Antibody Fv variants against a UspA-family protein from Haloarculaceae

The starting design is an antibody Fv modelled against a nucleotide-binding protein of the UspA family from Haloarculaceae. It sits mainly on its heavy-chain loops, spanning a hydrophobic patch and an acidic loop. Every structure and binding outcome described here is computed, and none is measured.

Target sequence: MVETILIPTDGSEHGQRAAAYAIALAEREGATLHALYVVDTDEFGEPALSSTEVIVAEEEDRGRKVLSAVAEAAGRRGVSVKTTCCHGIPEETIEAHADEIGADLIVLGERGQTHERREGTVTRELREDDDRVVTIGDI

Starting design: VH: EVQLLESGGGLVQPGGSLRLSCAASGLTLIYYRMTWVRQAPGKGLEWVSGIKMFDGTTYYADSVKGRFTISRDNSKNTLYLQMNSLRAEDTAVYYCAKSNPKGNALDYWGQGTLVTVSS VL: DIQMTQSPSSLSASVGDRVTITCRSSQGVSNYLAWYQQKPEKAPQSLIYAASNLQSGVPSRFSGSGSGTDFTLTISNLQPEDFATYYCQQVEKTPRTFGGGTKVEIK

Structure prediction before any mutation:
């Protein structure tokens, strides 16, 4: 039934718990895990500025580290994982990537980092409109 | 083989209460959004309520808000609809149905349970 | 709430005919549109999902088209088992509203 699981991850504590749950679920179901990190370019303004380019590069580096941690944790459990780092508006990028990979589930954390409006907004919008979305809290 | 089986329908006076159940076999409901849909005699389909079985997020039609409560028990693979303050216009066959995560259509339906609200 | 207007409300047709049923939403719903078939005294059955995709086991004489606000269900070469009531449903936003139904009757 569940063959492909998408875990959008941001490195936050809630995101780490969601990733751990997604890994355990993928192990149980024999599913392939896709981990996605989104560099939110809507927050950075004009890309022509050199300080903006440095900030984007730093976010890409952070994304690679977060994705690598998820891949390592999945590997310890024998879970097949594919990682992707994309730029864009998070909710649009998550939805488009889920369509592209044929995801059966999108596992989200209840809250993100201290930028709670940004993370909470994505979770709320996706939960209402997308039946693939499950939200992980303190369970 | 996936099966959804509703129960708990019957005849009740206005102002009364009933609790409907929907038990699933052949499939674990926890991963899905489940829906109650009703159909008054000779009428069309009406969306009533939904729940994401995993996290318990609930949704209600305005016509039933405050009177009906959807709930679940994942350990029993079962969905519930508690119906309070029943009215004549709540008379209908009540179906439980499962959303398909790809496209959100209701791909499995139970056979329905009849609720009649009559003096 | 998104209103779903389905037409016609009923139609009469003969075996072999081609029939067309339309469904219009009051707001854009992208391709989040489903079609169901319901025979008398039976539960509805899923027919089409995401506007144009046939559910498994549905004969190829059924087809769906449309996007946004205007959607069409077409039955080519109508068969005796196709005399039923058909419903559209938008599944983009809560409440996930149904159309009023189209009863297809034998002429």
């Amino acid at each position: 039934m569940v063959e492909t699981i998408l875990i959008p991850t941001d490195g936050s504590e809630h995101g780490q718990r969601a990733a751990a749950y997604a890994i355990a679920l993928a192990e149980r179901e024999g599913a392939t895990l896709h981990a996605l990190y989104v560099v939110d370019t809507d927050e950075f303004g004009e890309p022509a500025l050199s300080s903006t380019e440095v900030i984007v590069a730093e976010e890409e580096d952070r994304g690679r580290k977060v994705l690598s941690a998820v891949a390592e944790a999945a590997g310890r459990r024998g879970v097949s994982v594919k990682t992707t780092c994309c730029h864009g508006i998070p909710e649009e990028t998550i939805e488009a990537h889920a369509d592209e990979i044929g995801a059966d589930l999108i596992v989200l954390g209840e809250r993100g980092q201290t930028h709670e409006r940004r993370e909470g907004t994505v979770t709320r919008e996706l939960r209402e409109d997308d039946d693939r979305v499950v939200t992980i809290g303190d369970i | 083989e996936v099966q959804l089986l509703e129960s708990g329908g019957g005849l009740v006076q206005p102002g009364g209460s009933l609790r409907l159940s929907c038990a699933a076999s052949g499939l674990t409901l926890i991963y899905y959004r489940m829906t109650w849909v009703r159909q008054a005699p000779g009428k069309g389909l009406e969306w009533v309520s939904g729940i994401k079985m995993f996290d318990g997020t609930t949704y209600y039609a305005d016509s039933v808000k405050g009177r009906f409560t959807i709930s679940r028990d994942n350990s029993k693979n079962t969905l519930y609809l508690q119906m309070n303050s029943l009215r004549a216009e709540d008379t209908a066959v009540y179906y439980c149905a499962k959303s398909n995560p790809k496209g959100n259509a209701l791909d499995y339906w139970g056979q329905g349970t009849l609720v009649t609200v009559s003096s | 709430d998104i209103q779903m207007t389905q037409s016609p409300s009923s139609l009469s047709a003969s075996v072999g005919d081609r029939v067309t049923i339309t469904c219009r939403s009051s707001q854009g719903v992208s391709n989040y549109l489903a079609w169901y078939q319901q025979k008398p005294e039976k539960a509805p059955q899923s027919l089409i999902y995401a506007a144009s995709n046939l559910q498994s086991g549905v004969p190829s004489r059924f087809s769906g088209s449309g996007s946004g606000t205007d959607f069409t269900l077409t039955i080519s070469n109508l068969q005796p088992e196709d005399f039923a009531t058909y419903y559209c449903q938008q599944v983009e936003k809560t409440p996930r509203t149904f159309g009023g139904g189209t009863k297809v009757e034998i002429k």

Numbering is sequential along each chain. Binder residues are marked heavy or light, and all others belong to the target. On the hydrophobic side, heavy Y31 rests against V2, L25 and L105, and heavy F54 against Y21, V134 and I136. At the acidic loop, heavy R33 and light R96 form salt bridges with D131, heavy S99 hydrogen-bonds to it, and heavy K52 and heavy N104 bond to the backbone. Heavy K102 pairs with target D104.

The first mutant carries heavy D55H, replacing a CDR-H2 aspartate that grazes R127 and T135. Modelling suggests that this edit loosens binding relative to the starting design. The mutant cannot be placed reliably, and the faint original contacts do not explain the loss.

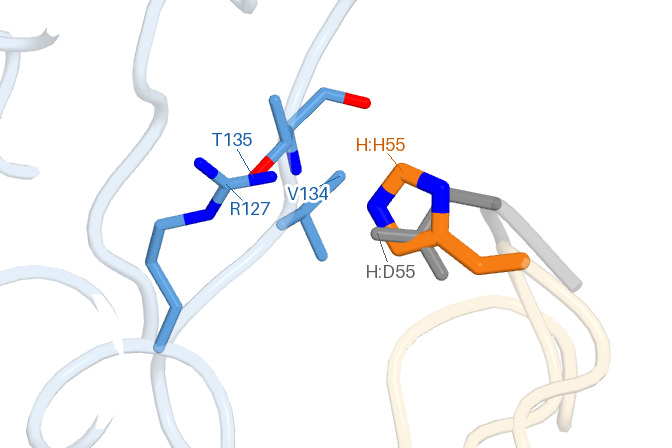
Heavy D55H near target R127, V134 and T135, with the old side chain gray, the new one orange and target residues blue. In every panel, a dashed line is a polar contact in that particular model; the description keeps to bonds found in a majority of the models.

The next mutant combines heavy Y31T, heavy Y59H and light R96N. Heavy Y31 covers V2, L25 and L105 and hydrogen-bonds to R28 and E29, heavy Y59 brushes R127 and E128, and light R96 pairs with D131. With these edits, the binder is predicted to bind less avidly than the starting design. No dependable pose emerges. Losing an aromatic ring and a salt bridge could each be costly, but the effects cannot be separated.

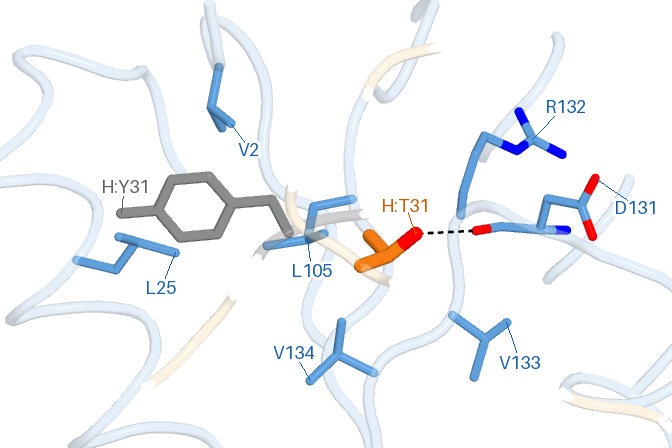
Heavy Y31T with target V2, L25, L105 and D131 through V134.

Heavy L27I, heavy F54Y and heavy S99D change a leucine touching M1, the phenylalanine on Y21, V134 and I136, and the serine bonded to D131. Bearing these substitutions, the binder is expected to bind less strongly than the starting design. Its placement is uncertain. An aspartate beside D131 may be repelled, and a tyrosine hydroxyl may suit the hydrophobic patch poorly, though neither edit is tested alone.

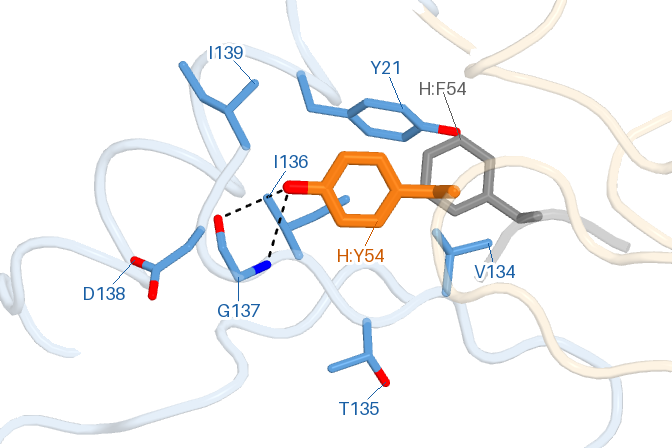
Heavy F54Y with target Y21 and V134 through I139.

Heavy K102R exchanges the CDR-H3 lysine that lies against target G102 and pairs with D104. Predicted binding is about level with the starting design, which is retained. The arginine keeps the salt bridge and bonds to the G102 backbone, while heavy N104 gains a bond to the D131 backbone. Either positive side chain appears adequate here.

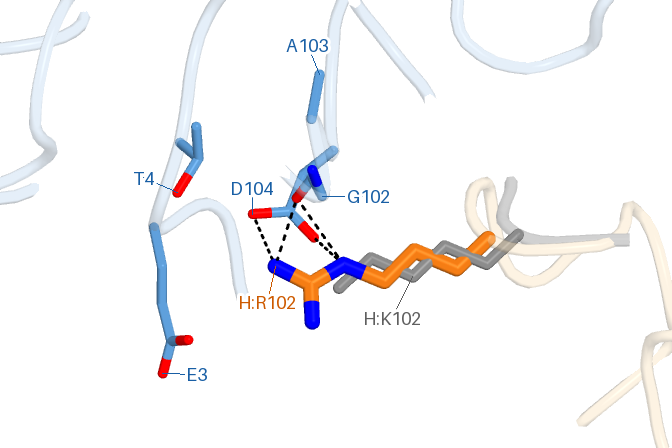
Heavy K102R with target E3, T4, G102, A103 and D104.

Light E92Y replaces a CDR-L3 glutamate in marginal contact with E128 and D129. Once this edit is made, the binder is predicted to bind more tightly, and it becomes the best design so far. The tyrosine only skims D129, but heavy K102 and heavy N104 gain hydrogen bonds to the backbones of target G102 and D131, respectively. Removing a negative charge beside the acidic loop is a plausible reason for the gain.

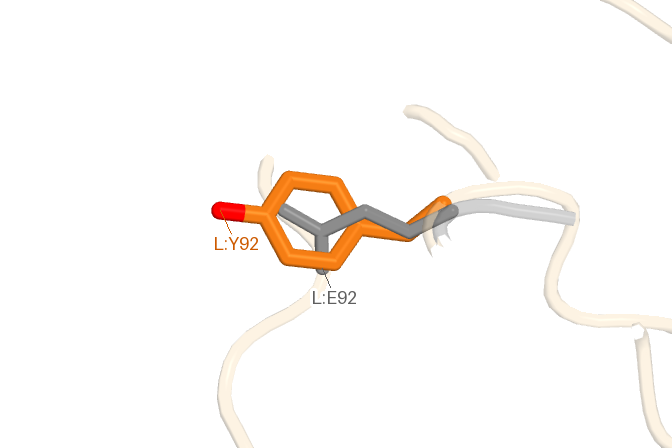
Light E92Y, with no target residue close enough to be drawn.

On this background, light K93Y replaces the neighbouring lysine, which only just reaches D129. Relative to the best design so far, the edit greatly weakens the predicted association and is dropped. No reliable complex is obtained. The lysine may contribute more through attraction to the acidic loop than its slight contact suggests.

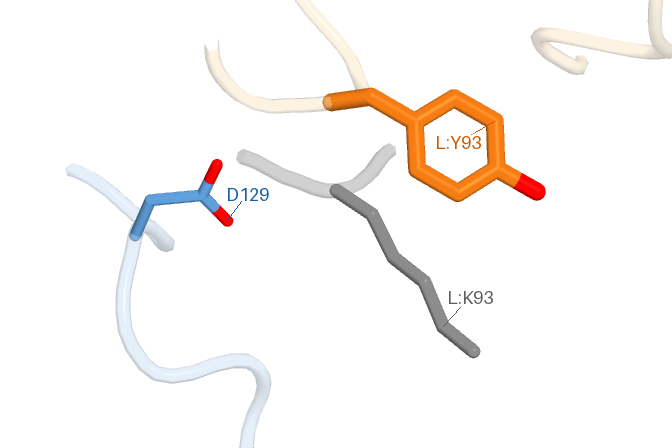
Light K93Y beside target D129.

Heavy N104Q lengthens a CDR-H3 asparagine that sits against D131 and hydrogen-bonds to the backbones of D129 and D131. Modelling suggests that the edit loosens binding sharply against the best design so far, and it is not kept. Its contacts cannot be assigned. Glutamine retains the amide, but its extra methylene probably moves that group out of register with the backbone.

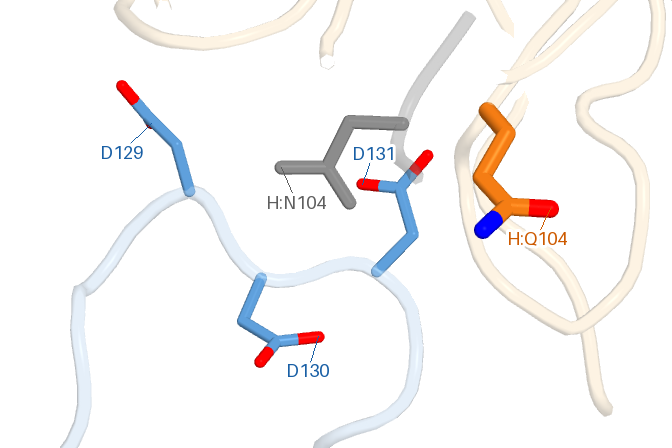
Heavy N104Q with target D129, D130 and D131.

Heavy N104L replaces the same backbone-bonding asparagine with a nonpolar side chain of similar size. With this edit, the binder is expected to bind far less avidly than the best design so far, so asparagine stays. The pose is again unresolved. Leucine cannot make side-chain hydrogen bonds, and the two substitutions together suggest that this position needs both polarity and a particular reach.

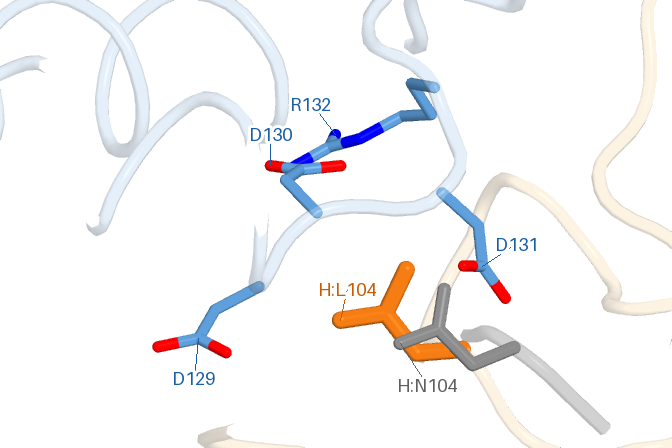
Heavy N104L with target D129 through R132.

Heavy D55Q returns to the CDR-H2 aspartate, which now grazes only T135. Bearing this substitution, the binder is predicted to bind more strongly and becomes the best design so far. The glutamine lightly touches V133, V134 and T135, and the backbone of light Y92 gains a hydrogen bond to R127, although heavy K52 loses its bonds to the D130 and V133 backbones. Charge removal alone seems an insufficient explanation, since histidine fares worse than aspartate in the starting design. A flexible amide may fit along this strand better than a ring.

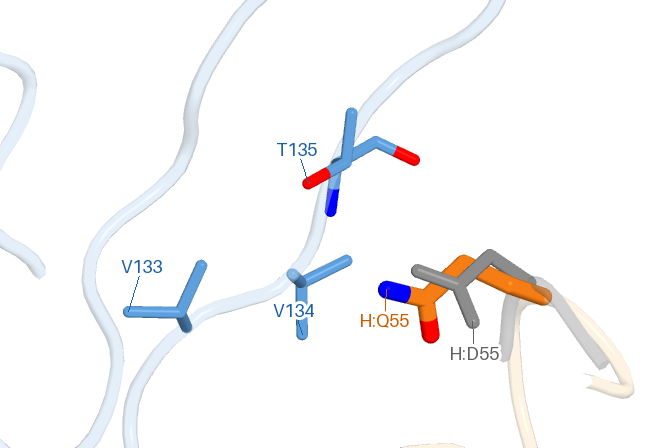
Heavy D55Q with target V133, V134 and T135.

Heavy Y31W, heavy M53P and heavy T58K are introduced together. The tyrosine contacts V2, L25 and L105 and hydrogen-bonds to E29, while the other two residues have no persistent target contact. With all three in place, the binder is modelled to bind more tightly and becomes the best design so far. The tryptophan lies against Y21, L25, L105 and V134, the proline reaches V134, and the lysine makes no lasting contact. Heavy Y32 now touches V2 and heavy P101 touches L105, while heavy K102 loses its packing against target G102 and light R96 loses a bond to the D129 backbone. Fuller coverage of the hydrophobic patch is a likely cause, but no single edit can be credited.

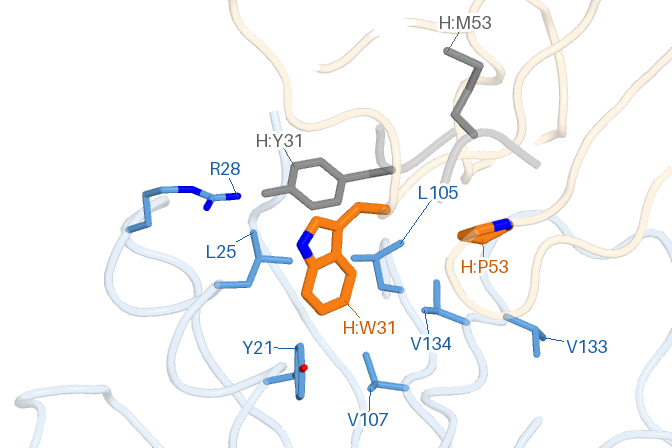
Heavy Y31W and heavy M53P with target Y21, L25, R28, L105, V107, V133 and V134.

The next mutant adds heavy R33N, heavy Q55N and heavy P101N. At this stage the arginine pairs with D129 and lies against D131, the glutamine rests on T135, and the proline contacts L105 and R132. Predicted binding is far down on the best design so far, and the edits are discarded. Heavy N33 bonds to D131, heavy N55 merely brushes D138, and heavy N101 bonds to the target D104 backbone while touching D131 and R132. Heavy W31 loses V134, and heavy Y59 loses a bond to E128. The new hydrogen bonds apparently fail to repay the lost salt bridge and packing, though each edit's share is unknown.

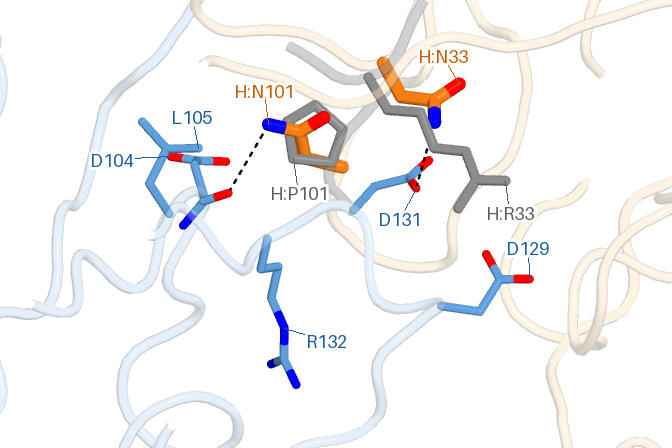
Heavy P101N and heavy R33N with target D104, L105, D129, D131 and R132.

Heavy T28N, heavy Y32L and heavy F54L alter a threonine bonded to target R28, a tyrosine against V2, and the phenylalanine on Y21, V134 and I136. Relative to the best design so far, they greatly weaken the computed association and are not carried forward. No trustworthy pose results. Replacing two aromatic rings with leucines may leave the hydrophobic surface poorly covered, although the threonine edit could also contribute.

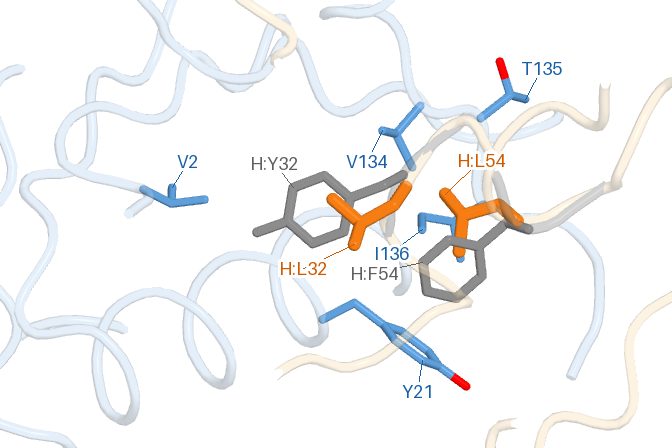
Heavy F54L and heavy Y32L, overlaid on the earlier design's pose, with target V2, Y21, V134, T135 and I136.

Heavy L29I changes a CDR-H1 leucine with no consistent target contact. The modelled complex suggests essentially unchanged binding, and the best design so far is retained. The isoleucine makes no steady contact either, which probably explains why this conservative exchange is tolerated.

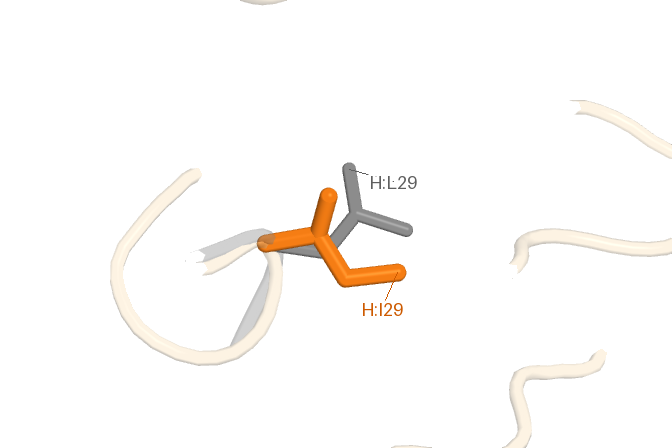
Heavy L29I, with no target residue near enough to be shown.

Heavy K52N shortens the CDR-H2 lysine that now rests against E128 and bonds to its backbone. With this edit, the binder is predicted to bind much less avidly than the best design so far, so lysine stays. The mutant has no well-defined placement. Asparagine probably lacks the reach for that backbone contact, and it offers no positive charge to the acidic loop.

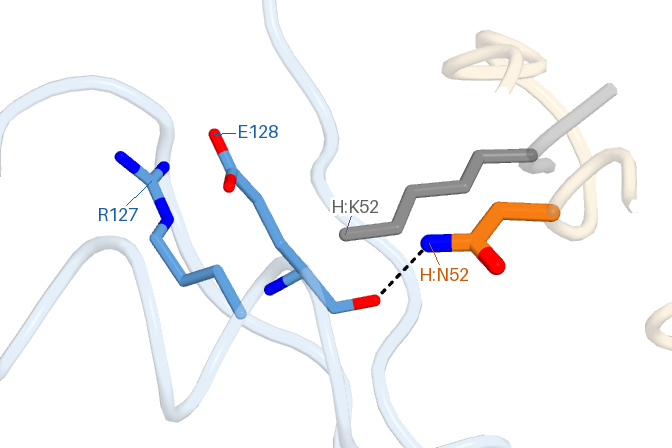
Heavy K52N with target R127 and E128.

The best design overall carries light E92Y, heavy D55Q, heavy Y31W, heavy M53P and heavy T58K. It is predicted to bind far better than the starting design, and its interface is modelled with confidence.

Final design: VH: EVQLLESGGGLVQPGGSLRLSCAASGLTLIWYRMTWVRQAPGKGLEWVSGIKPFQGTKYYADSVKGRFTISRDNSKNTLYLQMNSLRAEDTAVYYCAKSNPKGNALDYWGQGTLVTVSS VL: DIQMTQSPSSLSASVGDRVTITCRSSQGVSNYLAWYQQKPEKAPQSLIYAASNLQSGVPSRFSGSGSGTDFTLTISNLQPEDFATYYCQQVYKTPRTFGGGTKVEIK

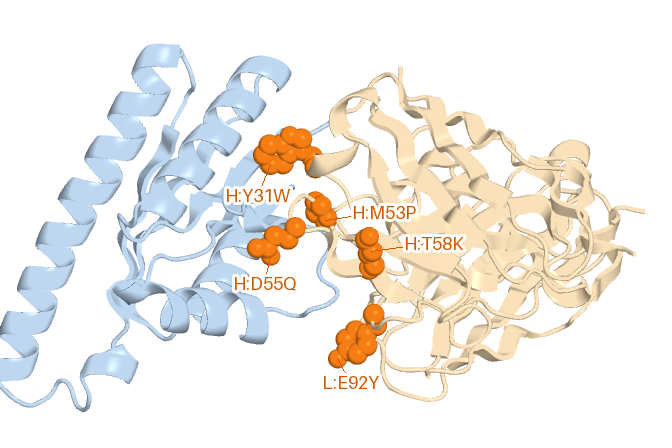
The final complex, with the target pale blue, the binder pale orange and side chains that differ from the start as orange spheres.

Against this target, the predictions favor large aromatic side chains on the hydrophobic patch formed by helix residues Y21 and L25 and strand residues L105, V134 and I136. Heavy W31 and heavy F54 cover it, flanked by heavy P53, heavy P101 and heavy Y32, although the evidence for these positions comes from combined edits. Beside T135, glutamine is preferred at heavy 55 over aspartate or histidine.

At the loop from E128 to D131, the predictions favor positive charge and accurately placed hydrogen bonds. Heavy R33 and light R96 supply salt bridges, heavy K52 reaches the backbone, light K93 adds nearby charge, and heavy S99 and heavy N104 provide short polar side chains. Tyrosine is preferred to glutamate at light 92, and either lysine or arginine at heavy 102 serves target D104. The predictions argue against acidic residues facing the acidic loop, removal of the basic residues around it, a longer or nonpolar side chain at heavy 104, and smaller or more polar residues on the hydrophobic patch.